# Fitting a helical minibinder to a bacterial DNA protection protein

How can two helices cover a surface where greasy side chains, charges of both signs and exposed backbone lie close together? Burying nonpolar groups is favorable, but polar groups stripped of water need new partners. That is the problem posed by this site on a bacterial DNA starvation/stationary phase protection protein.

Target sequence: MNIGLDESTRMQMAEALKKLLGTSYTLYVKTQNFHWNVEGKLFMALHKAFEEQYEALIEHNDSIAERIRMLGFRAPGSMKEFLATSEVKETQDVPGEDKMLEILLADDETFIRQLRSVIELAAEKGDEATNDVLIPILSSFEKRCWMWRSYFA

Starting binder, 88 residues: SGNMTLAELEEEYEEDKAYLARKQRGYERGLVEGRAFLAAAEDPKEKEGWREEIAALQEYFGEWKAYLEAEIADLAERIRRKRARRSQ

Folding the sequences together gives this model.
Amino acid sequence: MNIGLDESTRMQMAEALKKLLGTSYTLYVKTQNFHWNVEGKLFMALHKAFEEQYEALIEHNDSIAERIRMLGFRAPGSMKEFLATSEVKETQDVPGEDKMLEILLADDETFIRQLRSVIELAAEKGDEATNDVLIPILSSFEKRCWMWRSYFA
Amino acid sequence: SGNMTLAELEEEYEEDKAYLARKQRGYERGLVEGRAFLAAAEDPKEKEGWREEIAALQEYFGEWKAYLEAEIADLAERIRRKRARRSQ
């Protein structure tokens, strides 16, 4: 592979992206869990919003995994691998709707900080195409956090 | 449910009214924040993305508010009917 990034740089970027993918996939499952199980007075708004957000995460997960492949490495594809690198925890129970929003807001902010760290690394390494993938995801998550804050009150 | 006591209806009514007021304030702050993000964005694609998200928030909140207001109105009518029976 001769794309203007040496193997050491591609490996470093791929390892950072694997960690992002682990967090992103954990958020996807959590958001879907909340969509299926939300109850309460915010149901009408949250049921729809959670669905739209986990559908966006499907696209984010695919984009991150495909970039790992473009860098020449195998993408992780198992829940065990995702949880091993995720910076956010699973939610196994069904919390109340206000707690769901609190959890998602805190986790999304963690992922935003993780994204900013990898974007900085990519810029430092001259990996513009990785940032072409990550910057739209960062923008999507800033809007997602704004949406949660608007419901959270 | 239709089996609630007068006291239970009155409590739910007050809780729903307080909840609606709190969420209305959060929604209004969210609109102010969203419009500020829209105004600060310089890229036309980013501006359009914010317009779409603001519209989505308004739609979701509007649908939810209408549902909750209908519930509050139903509780008020049920309370009125139970109070009328006590006056006999």
């Amino acid at each position: 592979m001769n794309i203007g990034l040496d193997e050491s740089t591609r490996m470093q970027m791929a390892e950072a992206l694997k960690k992002l993918l682990g967090t992103s996939y954990t958020l996807y499952v959590k958001t879907q869990n909340f969509h299926w199980n939300v109850e309460g007075k915010l149901f009408m708004a949250l049921h729809k919003a959670f669905e739209e957000q986990y559908e966006a995460l499907i696209e984010h997960n695919d984009s991150i995994a495909e970039r790992i492949r473009m860098l020449g490495f195998r993408a992780p594809g198992s829940m065990k691998e995702f949880l091993a690198t995720s910076e956010v925890k699973e939610t196994q129970d069904v919390p109340g709707e206000d707690k769901m929003l609190e959890i998602l807001l805190a986790d999304d902010e963690t992922f935003i900080r993780q994204l900013r760290s990898v974007i900085e690394l990519a810029a430092e390494k001259g990996d513009e195409a990785t940032n072409d993938v990550l910057i739209p995801i960062l923008s999507s998550f800033e809007k997602r956090c704004w949406m949660w804050r608007s419901y959270f009150a | 449910s239709g089996n609630m006591t007068l006291a239970e209806l009155e409590e739910e009514y007050e809780e729903d009214k307080a909840y609606l007021a709190r969420k209305q304030r959060g929604y209004e702050r969210g609109l102010v924040e969203g419009r500020a993000f829209l105004a600060a964005a310089e890229d036309p694609k980013e501006k359009e993305g914010w317009r779409e998200e603001i519209a989505a928030l308004q739609e979701y909140f509007g649908e939810w508010k209408a549902y909750l207001e209908a519930e509050i109105a139903d509780l008020a009518e049920r309370i009125r009917r139970k109070r009328a029976r006590r006056s006999q």

All structures and binding outcomes here are computed predictions, untested by experiment. Each design mutates the best binder so far, called the template, and is compared with it. Residues belong to the binder unless identified as the target's.

## Design 1: Tryptophan in place of Tyr67

The modelled interaction gets stronger. On helix 2, Tyr67 rests against target Met44; tryptophan keeps that contact and also reaches target Lys41. Its larger ring probably covers part of the lysine's hydrocarbon stem. This design becomes the template.

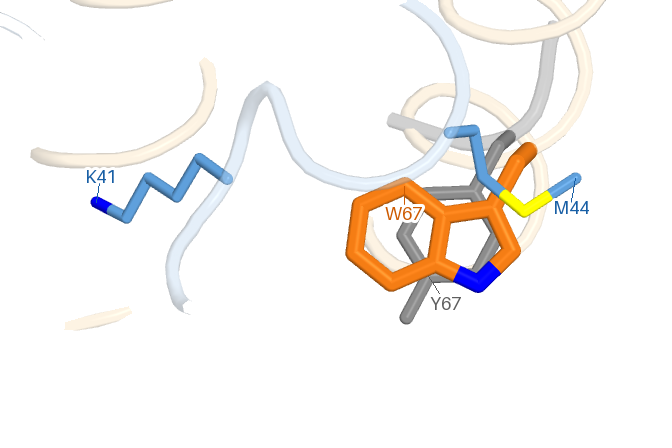
Tryptophan (new, orange) in place of Tyr67 (old, gray), with target Lys41 and Met44 (blue). Here and below, any dashes link polar atoms that lie close in one sampled model; some don't hold up in repeat predictions, and the text doesn't count them.

## Design 2: Threonine in place of Tyr19, glycine of Arg22, isoleucine of Tyr27, lysine of Glu53

These mutations make the modelled interaction much weaker and are discarded. Lys53 turns a like-charge encounter with target Glu52 into a salt bridge, and Ile27 packs against target Ser150. However, Thr19 loses the tyrosine's packing with target Lys41 and Leu42 and its hydrogen bond to target Glu97. That loss, perhaps with Gly22 loosening helix 1, may outweigh the gains.

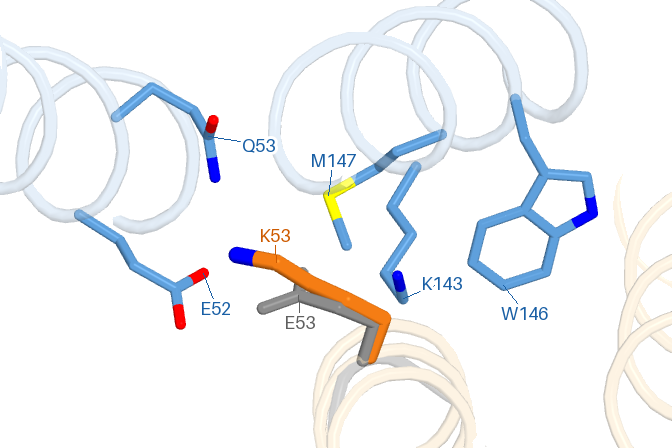
Lysine in place of Glu53, with target Glu52, Lys143, Trp146 and Met147.

## Design 3: Valine in place of Ile54

Predicted binding is essentially unchanged, so the template stays. Either side chain reaches from helix 2 to target Trp146, suggesting that isoleucine's extra carbon adds little.

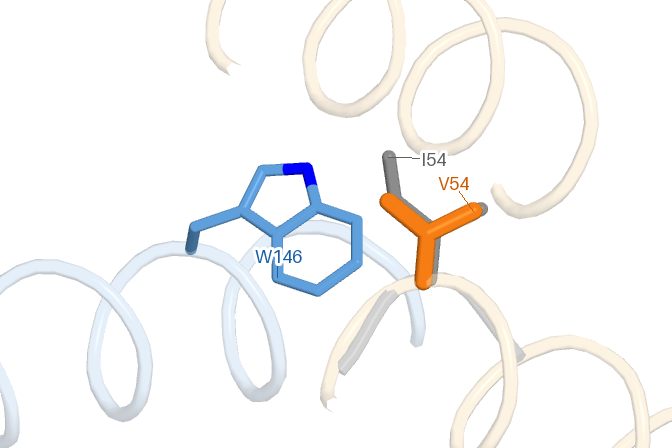
Valine in place of Ile54, with target Trp146.

## Design 4: Serine in place of Gly49, asparagine of Tyr60, valine of Ala66, glutamate of Arg85

The modelled interaction strengthens, and all four helix 2 mutations carry forward. Tyr60 lies against target Ala45, Lys48 and Ala49. Asparagine keeps the first two contacts and hydrogen-bonds to the target's Tyr151 and Ala45 backbone. Elsewhere, Glu46 gains bonds to target Ser139 and Lys143.

Ser49 only grazes the target, while Val66 and Glu85 make no stable contact. The new polar bonds are a plausible cause, but no single mutation can be credited.

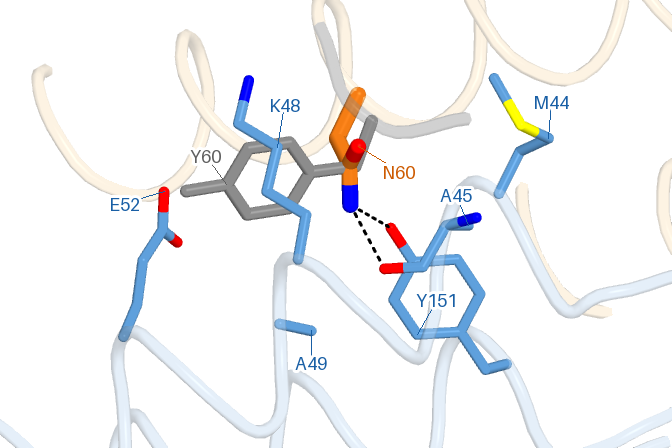
Asparagine in place of Tyr60, with target Ala45, Lys48, Ala49 and Tyr151.

## Design 5: Phenylalanine in place of Tyr27

The modelled interaction holds level, and Tyr27 stays. A backbone-to-backbone hydrogen bond from helix 1 to target Ser150 fades to a glancing contact. Neither that bond nor the tyrosine's hydroxyl appears essential.

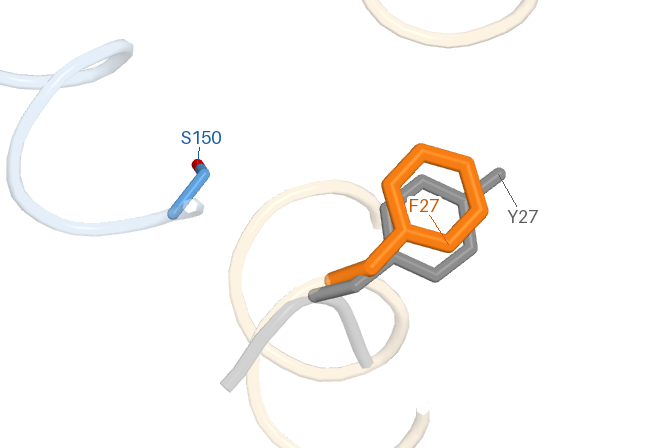
Phenylalanine in place of Tyr27, with target Ser150.

## Design 6: Asparagine in place of Gly30, serine of Glu46, valine of Ile54

The result is a far weaker modelled interaction, so the template stands. Gly30's backbone hydrogen bond to target Trp146 gives way to asparagine contacts with target Ser150. Ser46 loses the bonds to target Ser139 and Lys143, and Val54 scarcely reaches target Trp146.

Helix 1 also loses links to target Glu97, Asp98 and Arg149, as though a side chain at position 30 displaced it. Val54 was tolerated alone earlier, making the other two mutations likelier causes.

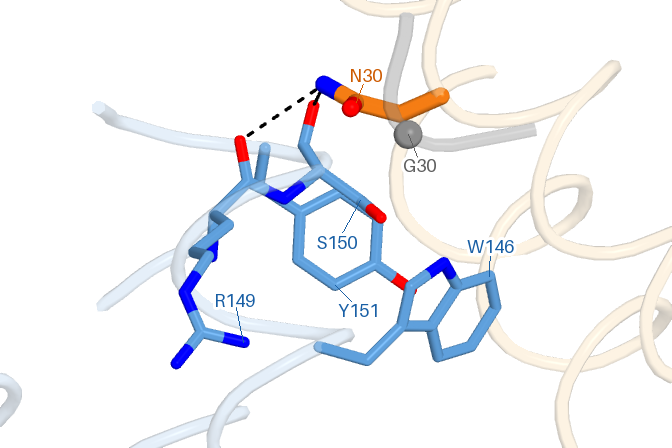
Asparagine in place of Gly30, with target Trp146, Arg149 and Ser150.

## Design 7: Arginine in place of Phe37, methionine of Asn60, phenylalanine of Trp64

Predicted binding weakens sharply, and none is kept. Phe37 had packed against target Trp146, whereas arginine brings a positive charge near target Arg149. Met60 and Phe64 still pack, but lose hydrogen bonds to the target's backbone at Ala45 and Lys41, respectively. Both repulsion and unpartnered polar groups could contribute.

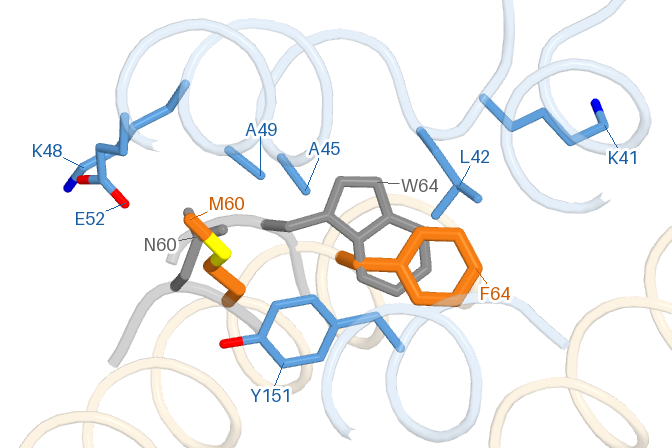
Methionine in place of Asn60 and phenylalanine in place of Trp64, with target Lys41, Leu42, Ala45 and Tyr151.

## Design 8: Valine in place of Leu57

This mutation weakens the modelled interaction, so leucine remains. From the middle of helix 2, both residues touch target Trp146 and Tyr151, but valine trades target Ser150 for Met147. Being shorter and branched near the backbone, it probably fills this space less well, and it is generally less comfortable in a helix.

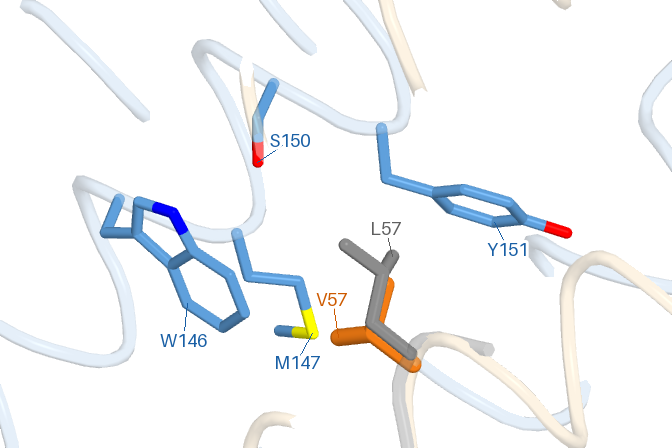
Valine in place of Leu57, with target Trp146, Met147, Ser150 and Tyr151.

## Design 9: Leucine in place of Glu12, Asp16 and Glu63, arginine of Lys23

The modelled interaction comes out weaker, leaving the template unchanged. Arg23 reproduces the lysine's main contacts, including a salt bridge to target Asp98. The leucines erase salt bridges from Glu12 and Asp16 to target Lys41, and from Glu63 to target Lys48. Although Glu59 picks up the latter, these lysines seem to prefer acidic neighbors.

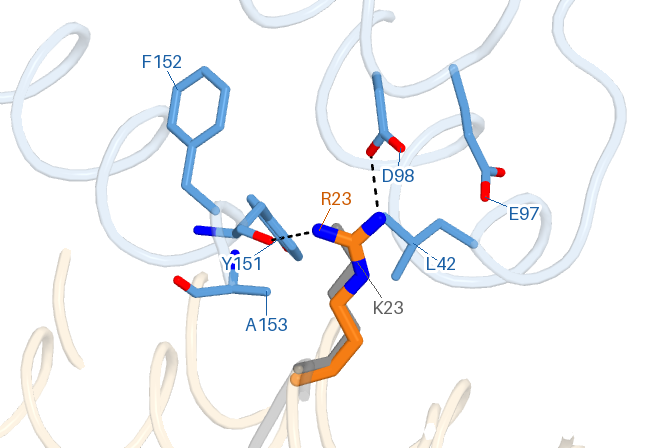
Arginine in place of Lys23, with target Leu42, Asp98 and Tyr151.

## Design 10: Methionine in place of Glu15, tyrosine of Arg22, phenylalanine of Arg29, glutamine of Asn60

Binding is predicted to be much weaker, and the design is dropped. In the template, Arg29 and Asn60 hydrogen-bond to the target's backbone at Phe152 and Ala45, while Glu15 and Arg22 make little or no contact. The variant cannot be placed reliably, so contacts cannot explain the result.

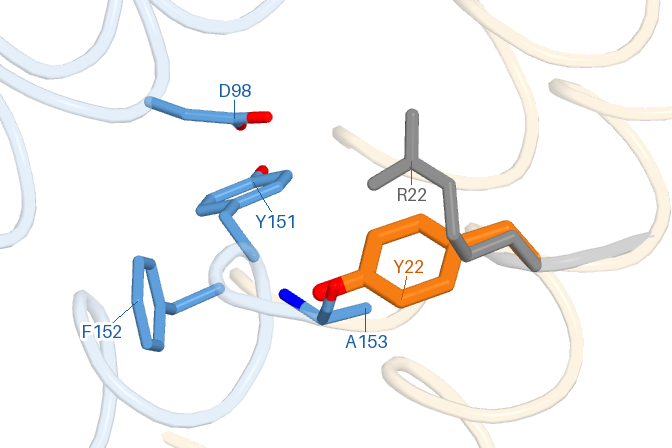
Tyrosine in place of Arg22, overlaid on the template's pose, with target Asp98 and Ala153.

## Design 11: Tryptophan in place of Arg22 and Lys23, tyrosine of Glu33, isoleucine of Leu57

The modelled interaction weakens greatly, and the template is retained. The mutations remove the charges pairing Lys23 with target Asp98 and Glu33 with target Arg149, and reshape the side chain at position 57. With no trustworthy bound arrangement, any explanation based on bulk or lost charge remains a guess.

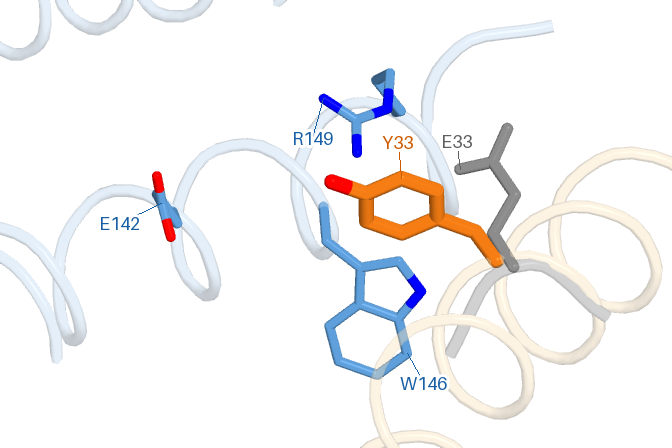
Tyrosine in place of Glu33, overlaid on the template's pose, with target Glu142, Trp146 and Arg149.

## Design 12: Serine in place of Ala41, glutamine of Trp64, leucine of Lys65

A stronger modelled interaction makes this the new template. Trp64 hydrogen-bonds to the target's backbone at Lys41; glutamine extends this to Met44 and Ala45 while still packing against target Leu42. An amide both donates and accepts hydrogen bonds, which may suit this stretch.

Phe61 also gains packing with target Leu42 and Tyr151, although Glu12 and Glu33 lose their salt bridges. Ser41, in the loop, and Leu65 make no lasting target contact, but could help indirectly.

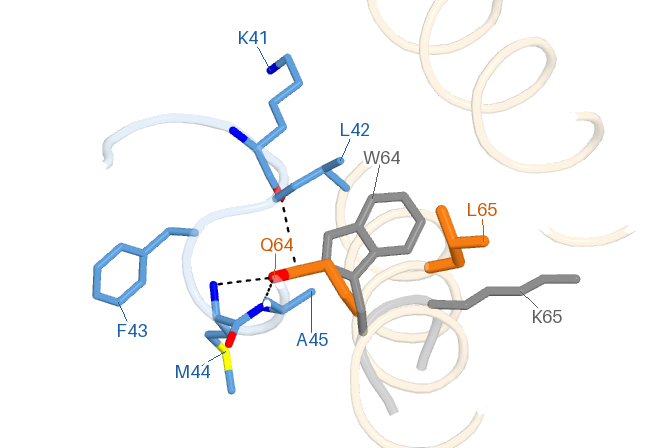
Glutamine in place of Trp64 and leucine in place of Lys65, with target Lys41 through Ala45.

## Design 13: Isoleucine in place of Gly30, aspartate of Glu53, tyrosine of Ile54

Together these leave the modelled interaction far weaker, and they are set aside. Ile30 exchanges glycine's backbone hydrogen bond for packing against target Trp146, which Tyr54 also touches. Asp53 gains a salt bridge to target Lys143, but Glu46 loses its bonds there and to target Ser139. Two enlarged side chains may crowd the target's tryptophan.

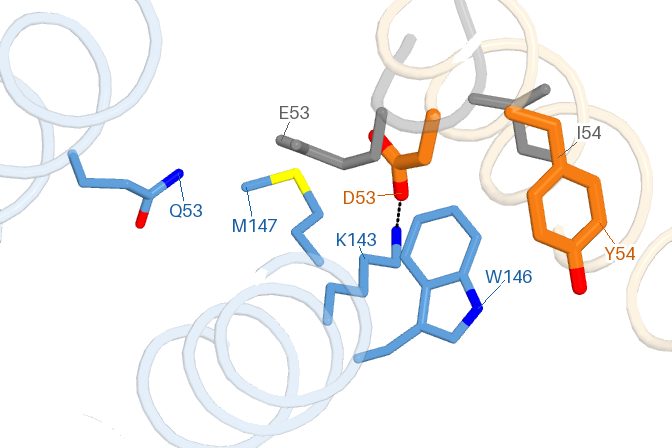
Aspartate in place of Glu53 and tyrosine in place of Ile54, with target Lys143 and Trp146.

## Design 14: Glutamine in place of Glu46, aspartate of Glu59, valine of Leu68

Predicted strength stays about the same, as does the template. Gln46 hydrogen-bonds to target Ser139 and Lys143, apparently standing in for the charged glutamate. Val68 preserves packing with target Lys41, and the shorter Asp59 gives up a salt bridge to target Lys48 without evident net cost.

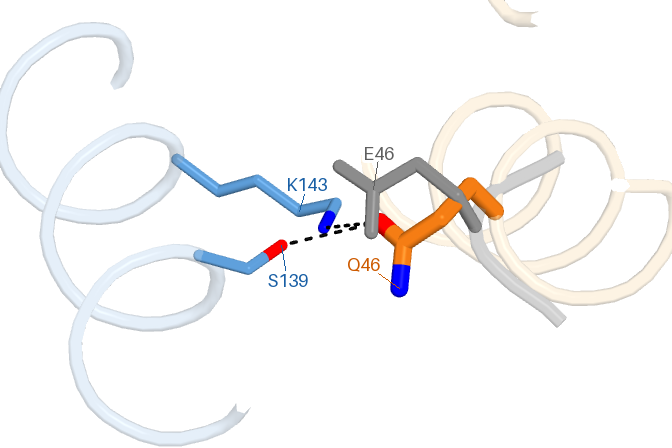
Glutamine in place of Glu46, with target Ser139 and Lys143.

## Design 15: Leucine in place of Gly26

The modelled interaction shows no clear change, and the mutation is not adopted. On helix 1, glycine merely brushes target Ser150 and Ala153, while leucine settles against target Phe152 and Ala153. Covering the target's chain end may offer little.

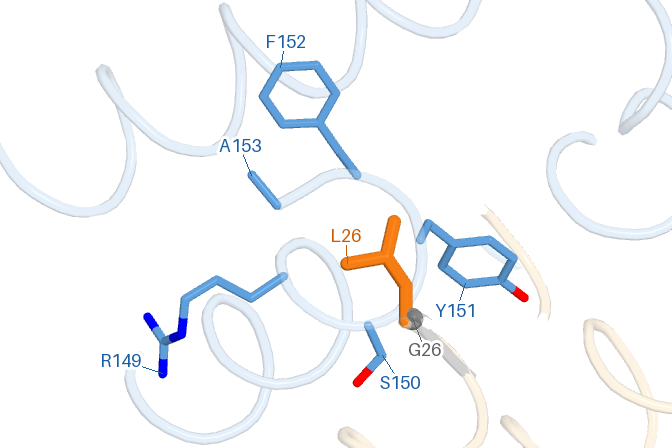
Leucine in place of Gly26, with target Ser150, Phe152 and Ala153.

## What this target wants from a binder

Design 12, which includes the mutations from designs 1 and 4, is the best overall. Its interface is confidently predicted, and its modelled interaction is much stronger than the starting binder's.

Final sequence: SGNMTLAELEEEYEEDKAYLARKQRGYERGLVEGRAFLAASEDPKEKESWREEIAALQENFGEQLVWLEAEIADLAERIRRKRAERSQ

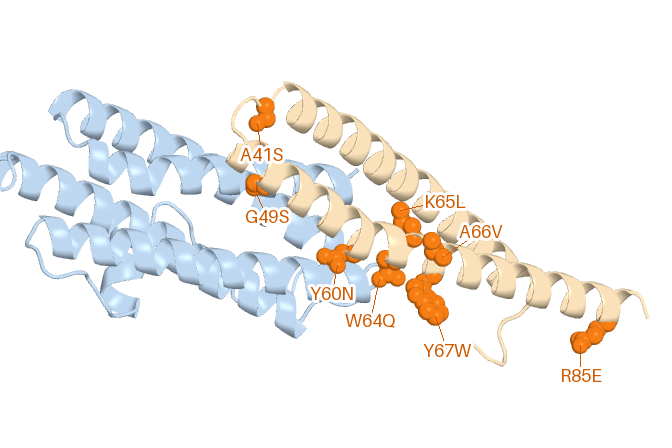
The final complex, with the target pale blue, the binder pale orange and mutated side chains as orange spheres.

The predictions favor a nonpolar center: Trp50, Ile54 and Leu57 against target Trp146, with Tyr19 and Phe61 against target Leu42. Beside it they favor amides, Asn60 bonding to target Glu52 and Gln64 to the target's backbone, though neither was tested alone. Complementary partners surround this center: Asp16 for target Lys41, Arg22 and Lys23 for target Asp98, and glutamate or glutamine at position 46 for target Ser139 and Lys143. Tryptophan at position 67 helps when introduced, although it is not among the final model's main contacts.

The predictions disfavor valine at position 57. Less certainly, because the mutations came in groups, they argue against enlarging Gly30, shrinking Tyr19, removing the acids around target Lys41, or placing a positive charge beside target Arg149.